# Remodelling an antibody Fv against ribosomal protein uL29

The target is large ribosomal subunit protein uL29 from Acidovorax sp.: MTKSAELRQKDVAGLEAEIKSLQKAHFGLRMQKATQQLGNTATLKATRRDIARAKTILAEKQAAK

The starting Fv is: VH: EVQLVESGGGLVQPGRSLRLSCAASGFTSDDDYTHWARQVPGKGLEWVSGIWSYGIFAEYADSVKGRFAMSRDNAKNSLYLEMNSLRTEDTALYYCAKEFFFDTPDTVYYTSVWGQGTTVTVSS VL: DIQMTQSPSSLSASVGDRVTITCRASQSVISFYSWYQQKPGKAPKLLINSVSTLQSGVPPWFSGSGSGTDFTLTISSLQPEDFATYYCQQLTDDSWTFGQGTKVEIK

Predicted starting complex, target first:
């Protein structure tokens, strides 16, 4: 199952919780990079993309009436 | 050049409501943190509330939780602070501020822009 | 909320003096640490972000250091224009916290 398919299985509340969790993870990775403790900077980019994907799907679900 | 302009301050009685506005211009990044801070005359800076550009919920200082609500109008590049059940200790100069984040290959850098503030006076 | 405790609350110094302001966070959390300068009647101005990174246009006699919960702003040679109040600041994923401020007066 793709990441988009996994996200689309969530309801609005589930997507909101996922976005908040991803935001916290993104902040942690950003701080690790700023202190030069982040060995794999690709995870920061991937997390940013996951946030964008989740927000797009949330907007689609909120528009579906 | 990013500029922030606060408005909506004034004199109001305890228990009443007021809505502050922050208009942003010169927008240069979609990766920012936007917040309200306040300064009581003769005292230091106090954070009030803030929201990440990629977040969906605002966070609040304990002193204002349940009374203040922060919102955005993206079409107008504006932020709002709805202040309800105002108390005399809410009297302050209120600033709007933004932190813009930039990722370089080696590190994360950010910079900060502040407005000039709008005064709220809560008095009988 | 996390507390940021600055020391000293105020100080007086002469032009050319080395000035050190310290700041302690009440707990170690994932956060960014910054220093702000505020002159009377003006909005705060960011001097240093991420513990030690000077902002553009900030004079080279400012520096920042620290780790864990303890952070320091140093003014290696105080100038007349450095009369101001200085704040440390911590940004987390869900809060933004200032220290109580340090007023620097020039004799």
């Amino acid at each position: 199952m793709t990441k988009s398919a996994e996200l689309r299985q969530k309801d609005v509340a589930g997507l909101e919780a996922e976005i908040k969790s991803l935001q916290k993870a993104h902040f942690g990775l950003r701080m690790q990079k700023a202190t030069q403790q982040l060995g794999n900077t690709a995870t920061l980019k991937a997390t940013r993309r996951d946030i964008a994907r989740a927000k797009t799907i949330l907007a689609e679900k909120q528009a579906a009436k | 050049e990013v500029q922030l302009v606060e408005s909506g301050g004034g004199l109001v009685q305890p228990g009443r409501s007021l809505r502050l506005s922050c208009a942003a211009s010169g927008f240069t990044s979609d990766d920012d943190y936007t917040h309200w801070a306040r300064q009581v005359p003769g005292k230091g800076l106090e954070w009030v509330s803030g929201i990440w550009s990629y977040g969906i919920f605002a966070e609040y200082a304990d002193s204002v939780k349940g009374r203040f609500a922060m919102s955005r109008d993206n079409a107008k590049n504006s932020l709002y602070l709805e202040m309800n059940s105002l108390r005399t200790e809410d009297t302050a100069l209120y600033y709007c501020a933004k932190e813009f984040f930039f990722d370089t290959p080696d590190t994360v850098y950010y910079t900060s822009v502040w407005g000039q503030g709008t005064t709220v006076t809560v008095s009988s | 909320d996390i507390q940021m405790t600055q020391s000293p609350s105020s100080l007086s110094a002469s032009v050319g003096d080395r000035v050190t302001i310290t700041c302690r966070a009440s707990q170690s959390v994932i956060s960014f640490y910054s220093w702000y300068q505020q002159k009377p009647g003006k909005a705060p101005k960011l001097l240093i972000n991420s513990v030690s990174t000077l902002q553009s246009g900030v004079p080279p006699w400012f520096s920042g250091s620290g780790s864990g919960t303890d952070f320091t702003l140093t003014i290696s040679s105080l100038q007349p224009e450095d009369f101001a109040t200085y704040y440390c600041q911590q940004l987390t994923d869900d809060s933004w916290t200032f220290g109580q401020g340090t007023k620097v007066e020039i004799k």

The site is mostly helical, running from Glu16 to about Gln37, with Lys55 nearby. It presents hydrophobic Phe27 and Met31 among the basic Lys20, Lys24, Arg30 and Lys33. Every structure and outcome here comes from a model's prediction, and none from an experiment.

Binder residues carry a VH or VL prefix and are numbered sequentially along each chain; unprefixed residues belong to the target. Initially, VH Trp52 and VL Ile30, Phe32 and Asp93 surround Phe27. VH Asp31, Glu59 and Asp103 pair with Arg30, Lys20 and Arg48, respectively. Each mutant is built on and compared with the running best, at first the starting Fv.

## VH F101L

This replacement is predicted to impair binding severely. VH Phe101, in CDR-H3, lies against Arg30, and with leucine the model cannot place the Fv reliably. Leucine keeps the hydrophobicity, so the loss suggests that the ring's size and flat face matter beside the arginine.

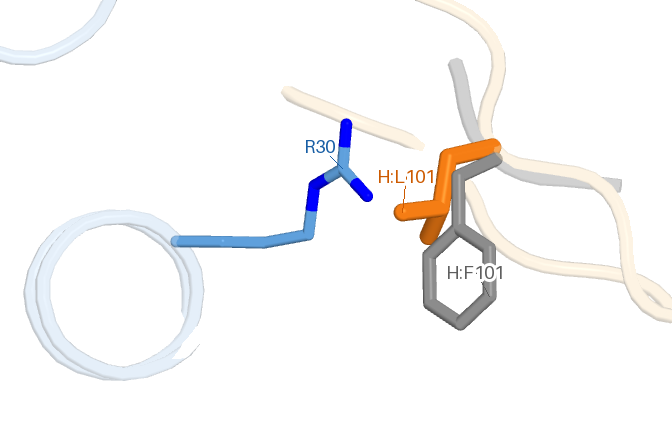
VH F101L is overlaid on the earlier pose beside Arg30, with the old side chain gray, the new one orange and target residues blue. Throughout, dashed lines are the polar contacts of just the one model drawn; some don't hold up in repeat predictions, and the text doesn't count them.

## VH W52S/D103W

Computed binding goes down sharply with this pair. Serine removes the CDR-H2 ring that meets Phe27, and tryptophan removes the carboxylate paired with Arg48. The binding mode becomes uncertain, and either replacement could be responsible.

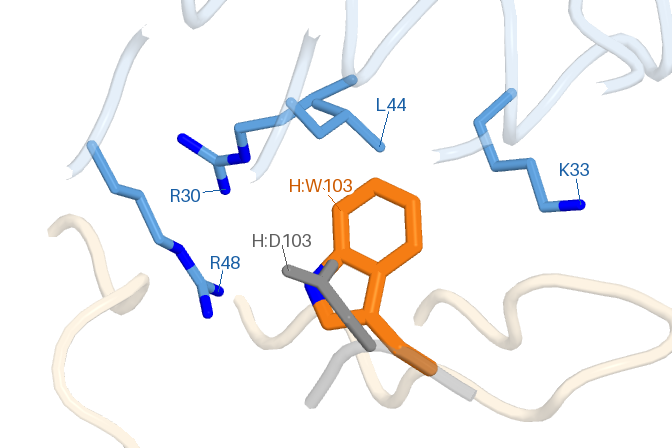
VH D103W is shown with Arg30, Lys33, Leu44 and Arg48.

## VH G55R/F101R

The calculation strongly disfavors these two arginines. VH Gly55 only grazes Gln23, whereas VH Phe101 supplies the ring against Arg30. No dependable complex emerges, although adding positive charge near a basic surface is a plausible cause.

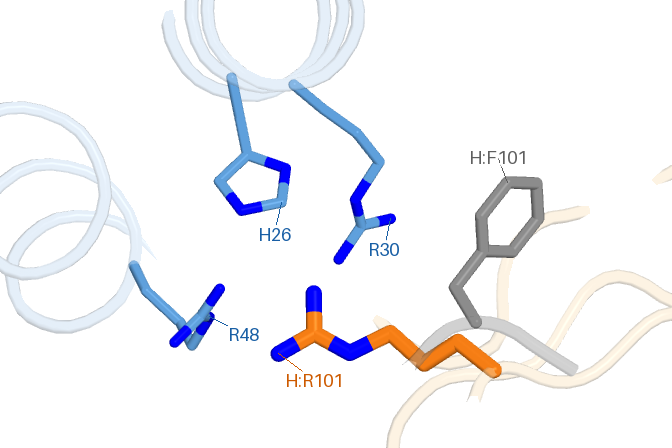
VH F101R is overlaid on the earlier pose near His26, Arg30 and Arg48.

## VH E99I with VL S31M/D93F

Predicted affinity is essentially unchanged. In CDR-L3, VL Phe93 gives up the aspartate's salt bridge to Lys24 but lies along Lys20, Gln23, Lys24 and Phe27. VL Met31 merely brushes Met31 of the target, and VH position 99 stays out of contact. VL Ile30 loses Phe27 and Gly28, and VH Tyr54 loses His26, perhaps offsetting the broader packing. The starting Fv remains the running best.

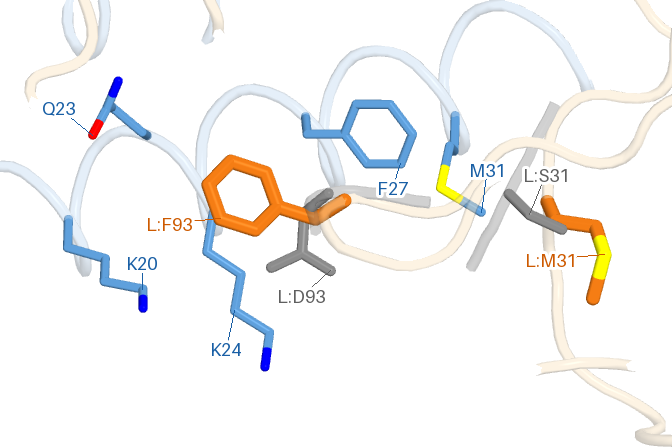
VL D93F and S31M are shown with Lys20, Gln23, Lys24, Phe27 and Met31.

## VL I30D/T92D/D93F

This mutant is predicted to bind about as tightly as the starting Fv. VL Phe93 covers the same four residues, but VL Asp30 keeps only Met31 of the isoleucine's partners, dropping Phe27 and Gly28. VL position 92 remains marginal to Phe27. VH Tyr54 loses His26 and gains backbone hydrogen bonds with Gln23 and Lys55. Gains and losses may cancel, and nothing is carried forward.

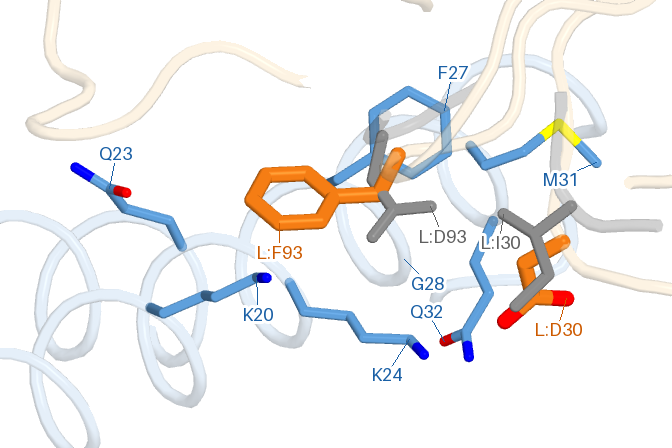
VL D93F and I30D are shown with Lys20, Gln23, Lys24, Phe27, Gly28 and Met31.

## VH I56Y/F57N

These CDR-H2 replacements are expected to reduce affinity. VH Ile56 originally rests on Glu16 and Ile19, and VH Phe57 on Glu16. The mutant has no well-defined placement, so one can only infer that this end of the helix suits the original nonpolar pair better.

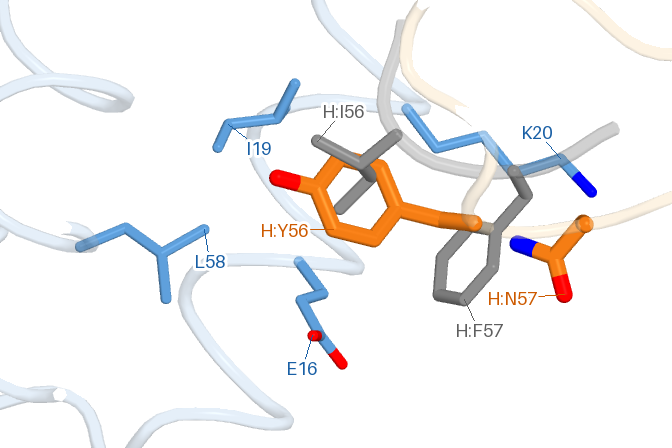
VH I56Y and F57N are shown with Glu16, Ile19, Lys20 and Leu58.

## VH W52F with VL Y33W/D93F

This combination is predicted to improve binding. VL Phe93 again spans Lys20, Gln23, Lys24 and Phe27, where a ring can use the lysines' aliphatic stems. The smaller VH Phe52 leaves Phe27 and just reaches Gln23, while VH Ser53 and Tyr54 gain backbone hydrogen bonds with Gln23 and Lys55, respectively. VL position 33 has no persistent contact before or after.

Since both earlier mutants with VL D93F were neutral, the gain may depend on its partners here. All three replacements enter the running best.

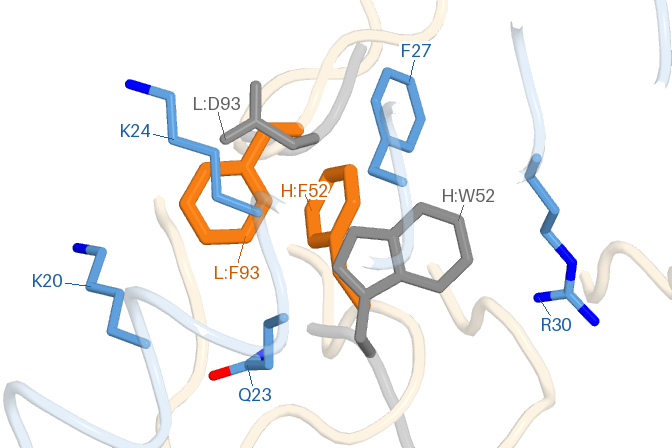
VL D93F and VH W52F are shown with Lys20, Gln23, Lys24, Phe27 and Arg30.

## VH T107S with VL T92S

The double serine mutant is predicted to bind more weakly. VH position 107 still skims Lys33 and Ala34, now also Gln36, and VL position 92 still skims Phe27. These contacts do not explain the decline; threonine's branching might help shape the loops.

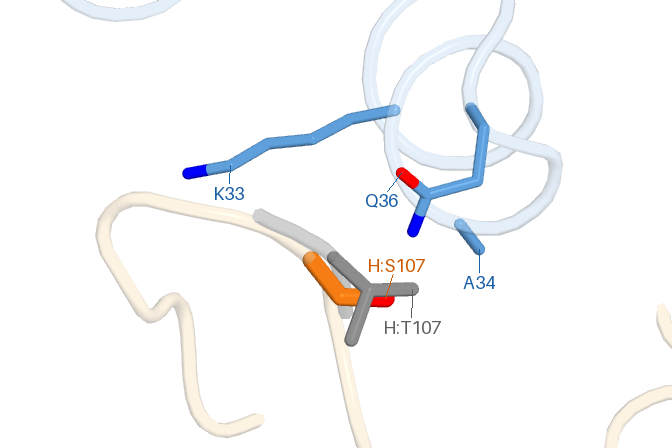
VH T107S is shown with Lys33, Ala34 and Gln36.

## VH S53D/F101Y/D103T

Computed binding goes down for this mutant. VH Asp53 loses the serine's backbone hydrogen bond with Gln23, while VH Tyr101 still meets Arg30. VH position 103, until now lightly touching Arg30 and Lys33, turns toward Thr41 and Leu44 as threonine, and VH Thr104 loses its backbone hydrogen bond with Lys33. The lost bonds could account for the result, but no single replacement can be blamed.

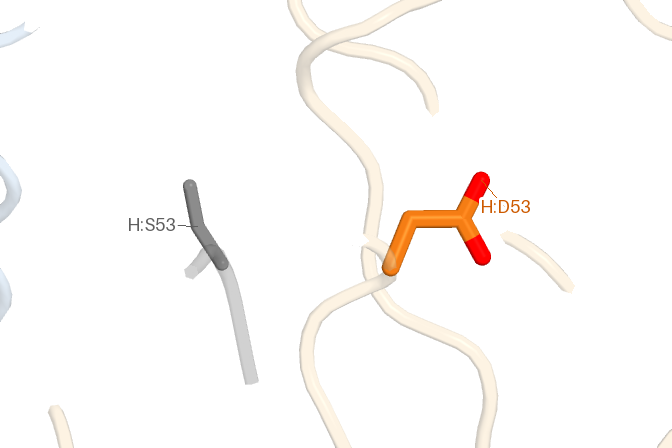
VH S53D is shown with the old binder overlaid on the new pose and no target residue close enough to draw.

## VH F101V with VL I30V

The two valines are disfavored by the calculation. VH Val101 still contacts Arg30, VL Val30 still contacts Phe27 and Met31, and VH Asp103 even gains a salt bridge with Lys33. Smaller side chains may simply cover the same partners less well.

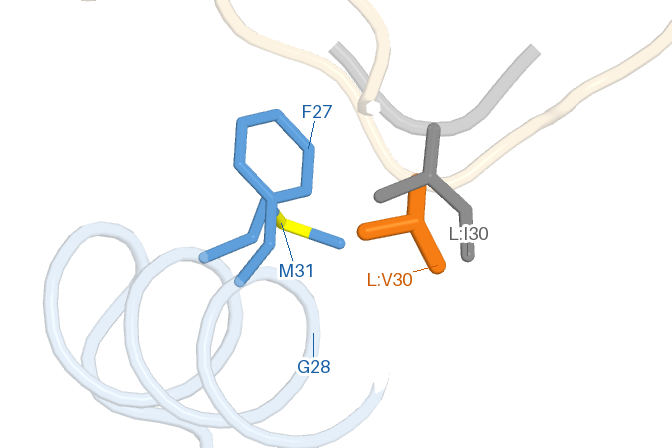
VL I30V is shown with Phe27, Gly28 and Met31.

## VL S31M/W96A

This pair is expected to enhance affinity. VL Met31, in CDR-L1, only fringes Met31 and Thr35 of the target, and VL position 96 makes no lasting contact as either residue. The notable changes lie elsewhere: VH Phe52 and Phe101 both engage Phe27, and VL Ile30 reaches Gln32. VH Ser53 loses its bond with Gln23, and VH Tyr54 loses Ile51 and Lys55.

Removing a bulky tryptophan may let the loops settle around Phe27, though the two replacements are not separated. Both join the running best.

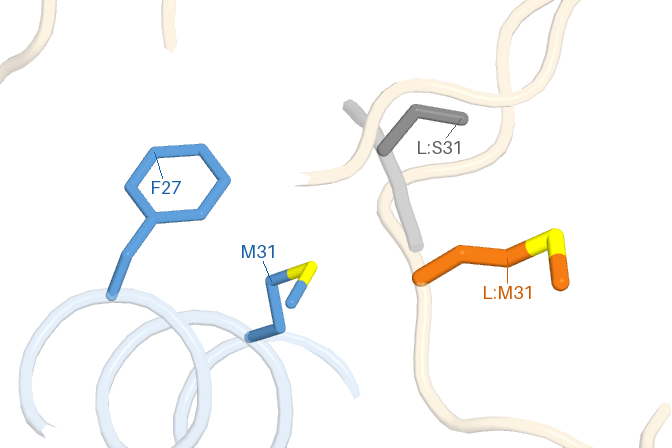
VL S31M is shown with Phe27 and Met31.

## VH E99I

On its own, this replacement is predicted to tighten binding. Neither side chain makes steady contact with the target, but VH Asp103 gains a salt bridge with Lys33 as VH Val108 releases that residue. The effect is probably indirect, through the base of CDR-H3. The same replacement belonged to an earlier neutral mutant, so context may matter. It is carried forward.

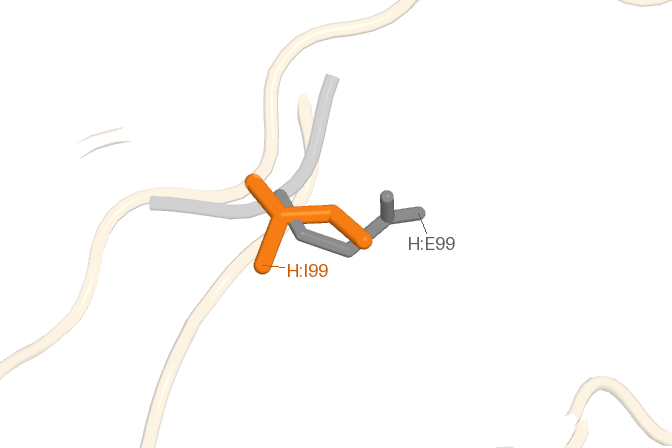
VH E99I is shown with no target residue close enough to draw.

## VH Y54M/V108Y

A large drop in affinity is predicted. VH Met54 abandons the tyrosine's packing and backbone hydrogen bond with Gln23 for His26, Arg48, Ile51 and Lys55. VH Tyr108 adds a hydrogen bond to the valine's contact with Arg30 and reaches Lys33, Ala34 and Leu44.

However, VH Phe101 shifts from Phe27 to Arg30, and two salt bridges disappear: VH Asp103 with Arg30 and VL Asp94 with Lys24. The new contacts seem to come at the expense of more useful ones.

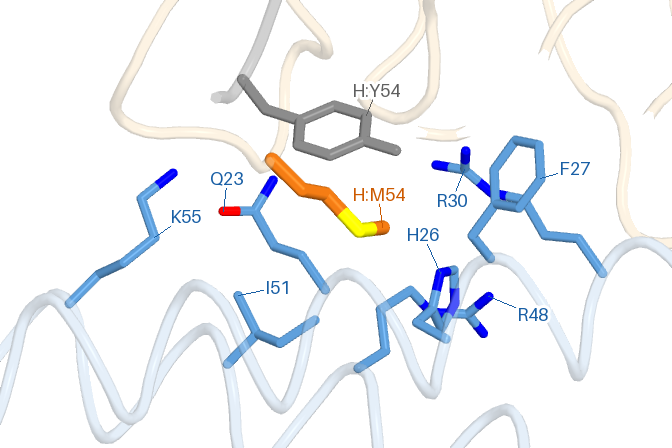
VH Y54M is shown with Gln23, His26, Arg48, Ile51 and Lys55.

## VH G55S with VL L91F/F93I

This mutant is predicted to bind far more weakly. VL Ile93 retains only Lys24 of the ring's four partners, while VL position 91 meets Phe27 as either residue. VH Ser55 loses the glycine's faint contact with Gln23, and VH Ile56 leaves Glu16. Reduced coverage at VL position 93 is a likely contributor, though serine may also strain CDR-H2.

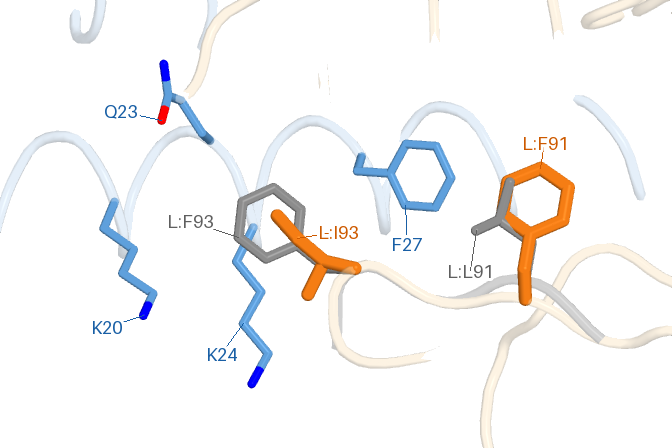
VL F93I and L91F are shown with Lys20, Gln23, Lys24 and Phe27.

## VH Y54F/F57Y

Moving a hydroxyl between these rings is predicted to impair binding. VH Phe54 preserves both interactions with Gln23. VH Tyr57, however, loses Lys20 and scarcely reaches Glu16, which VH Ile56 also releases. That points toward position 57, without isolating it.

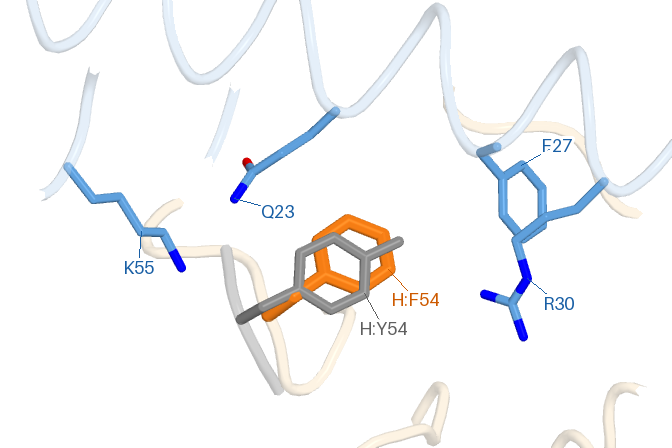
VH Y54F is shown with Gln23, Phe27, Arg30 and Lys55.

## The resulting Fv

The best design carries VH W52F/E99I and VL S31M/Y33W/D93F/W96A. It is predicted to bind much more tightly than the starting Fv, with moderate confidence in the modelled interface.

Its sequence is: VH: EVQLVESGGGLVQPGRSLRLSCAASGFTSDDDYTHWARQVPGKGLEWVSGIFSYGIFAEYADSVKGRFAMSRDNAKNSLYLEMNSLRTEDTALYYCAKIFFFDTPDTVYYTSVWGQGTTVTVSS VL: DIQMTQSPSSLSASVGDRVTITCRASQSVIMFWSWYQQKPGKAPKLLINSVSTLQSGVPPWFSGSGSGTDFTLTISSLQPEDFATYYCQQLTFDSATFGQGTKVEIK

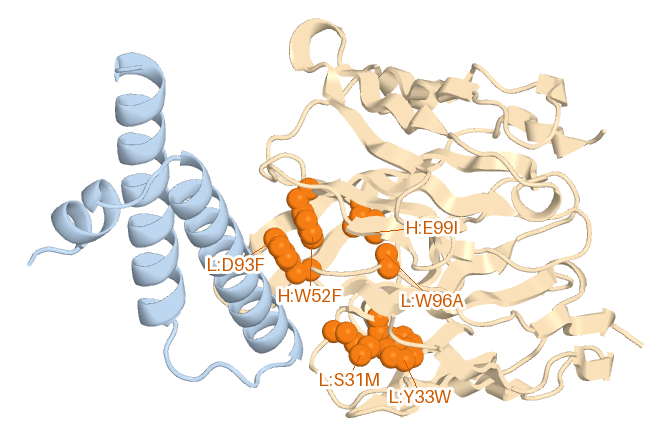
The whole final complex shows the target in pale blue, the binder in pale orange and side chains differing from the start as orange spheres.

## What this target wants

The predictions favor a largely aromatic pocket around Phe27, formed by VH Phe52 and Phe101 and VL Phe32, Leu91 and Phe93, the last also covering Lys20, Gln23 and Lys24. Along the helix, they favor nonpolar VH Ile56 and Phe57 at Glu16, an aromatic VH position 54 at Gln23, compact VH Val108 at Arg30 and VL Ile30 at Met31.

Carboxylates border this pocket: VH Asp31 and Asp103 at Arg30, the latter also at Lys33, VH Glu59 at Lys20 and VL Asp94 at Lys24. Away from the target, the calculation favors isoleucine over glutamate at VH position 99.

Every mutant replacing VH Phe101, Gly55, Phe57 or Asp103 is disfavored, though mostly with other replacements present. The predictions also argue against added arginines near this basic surface, and against gaining peripheral contacts at the cost of the Phe27 pocket and its flanking salt bridges.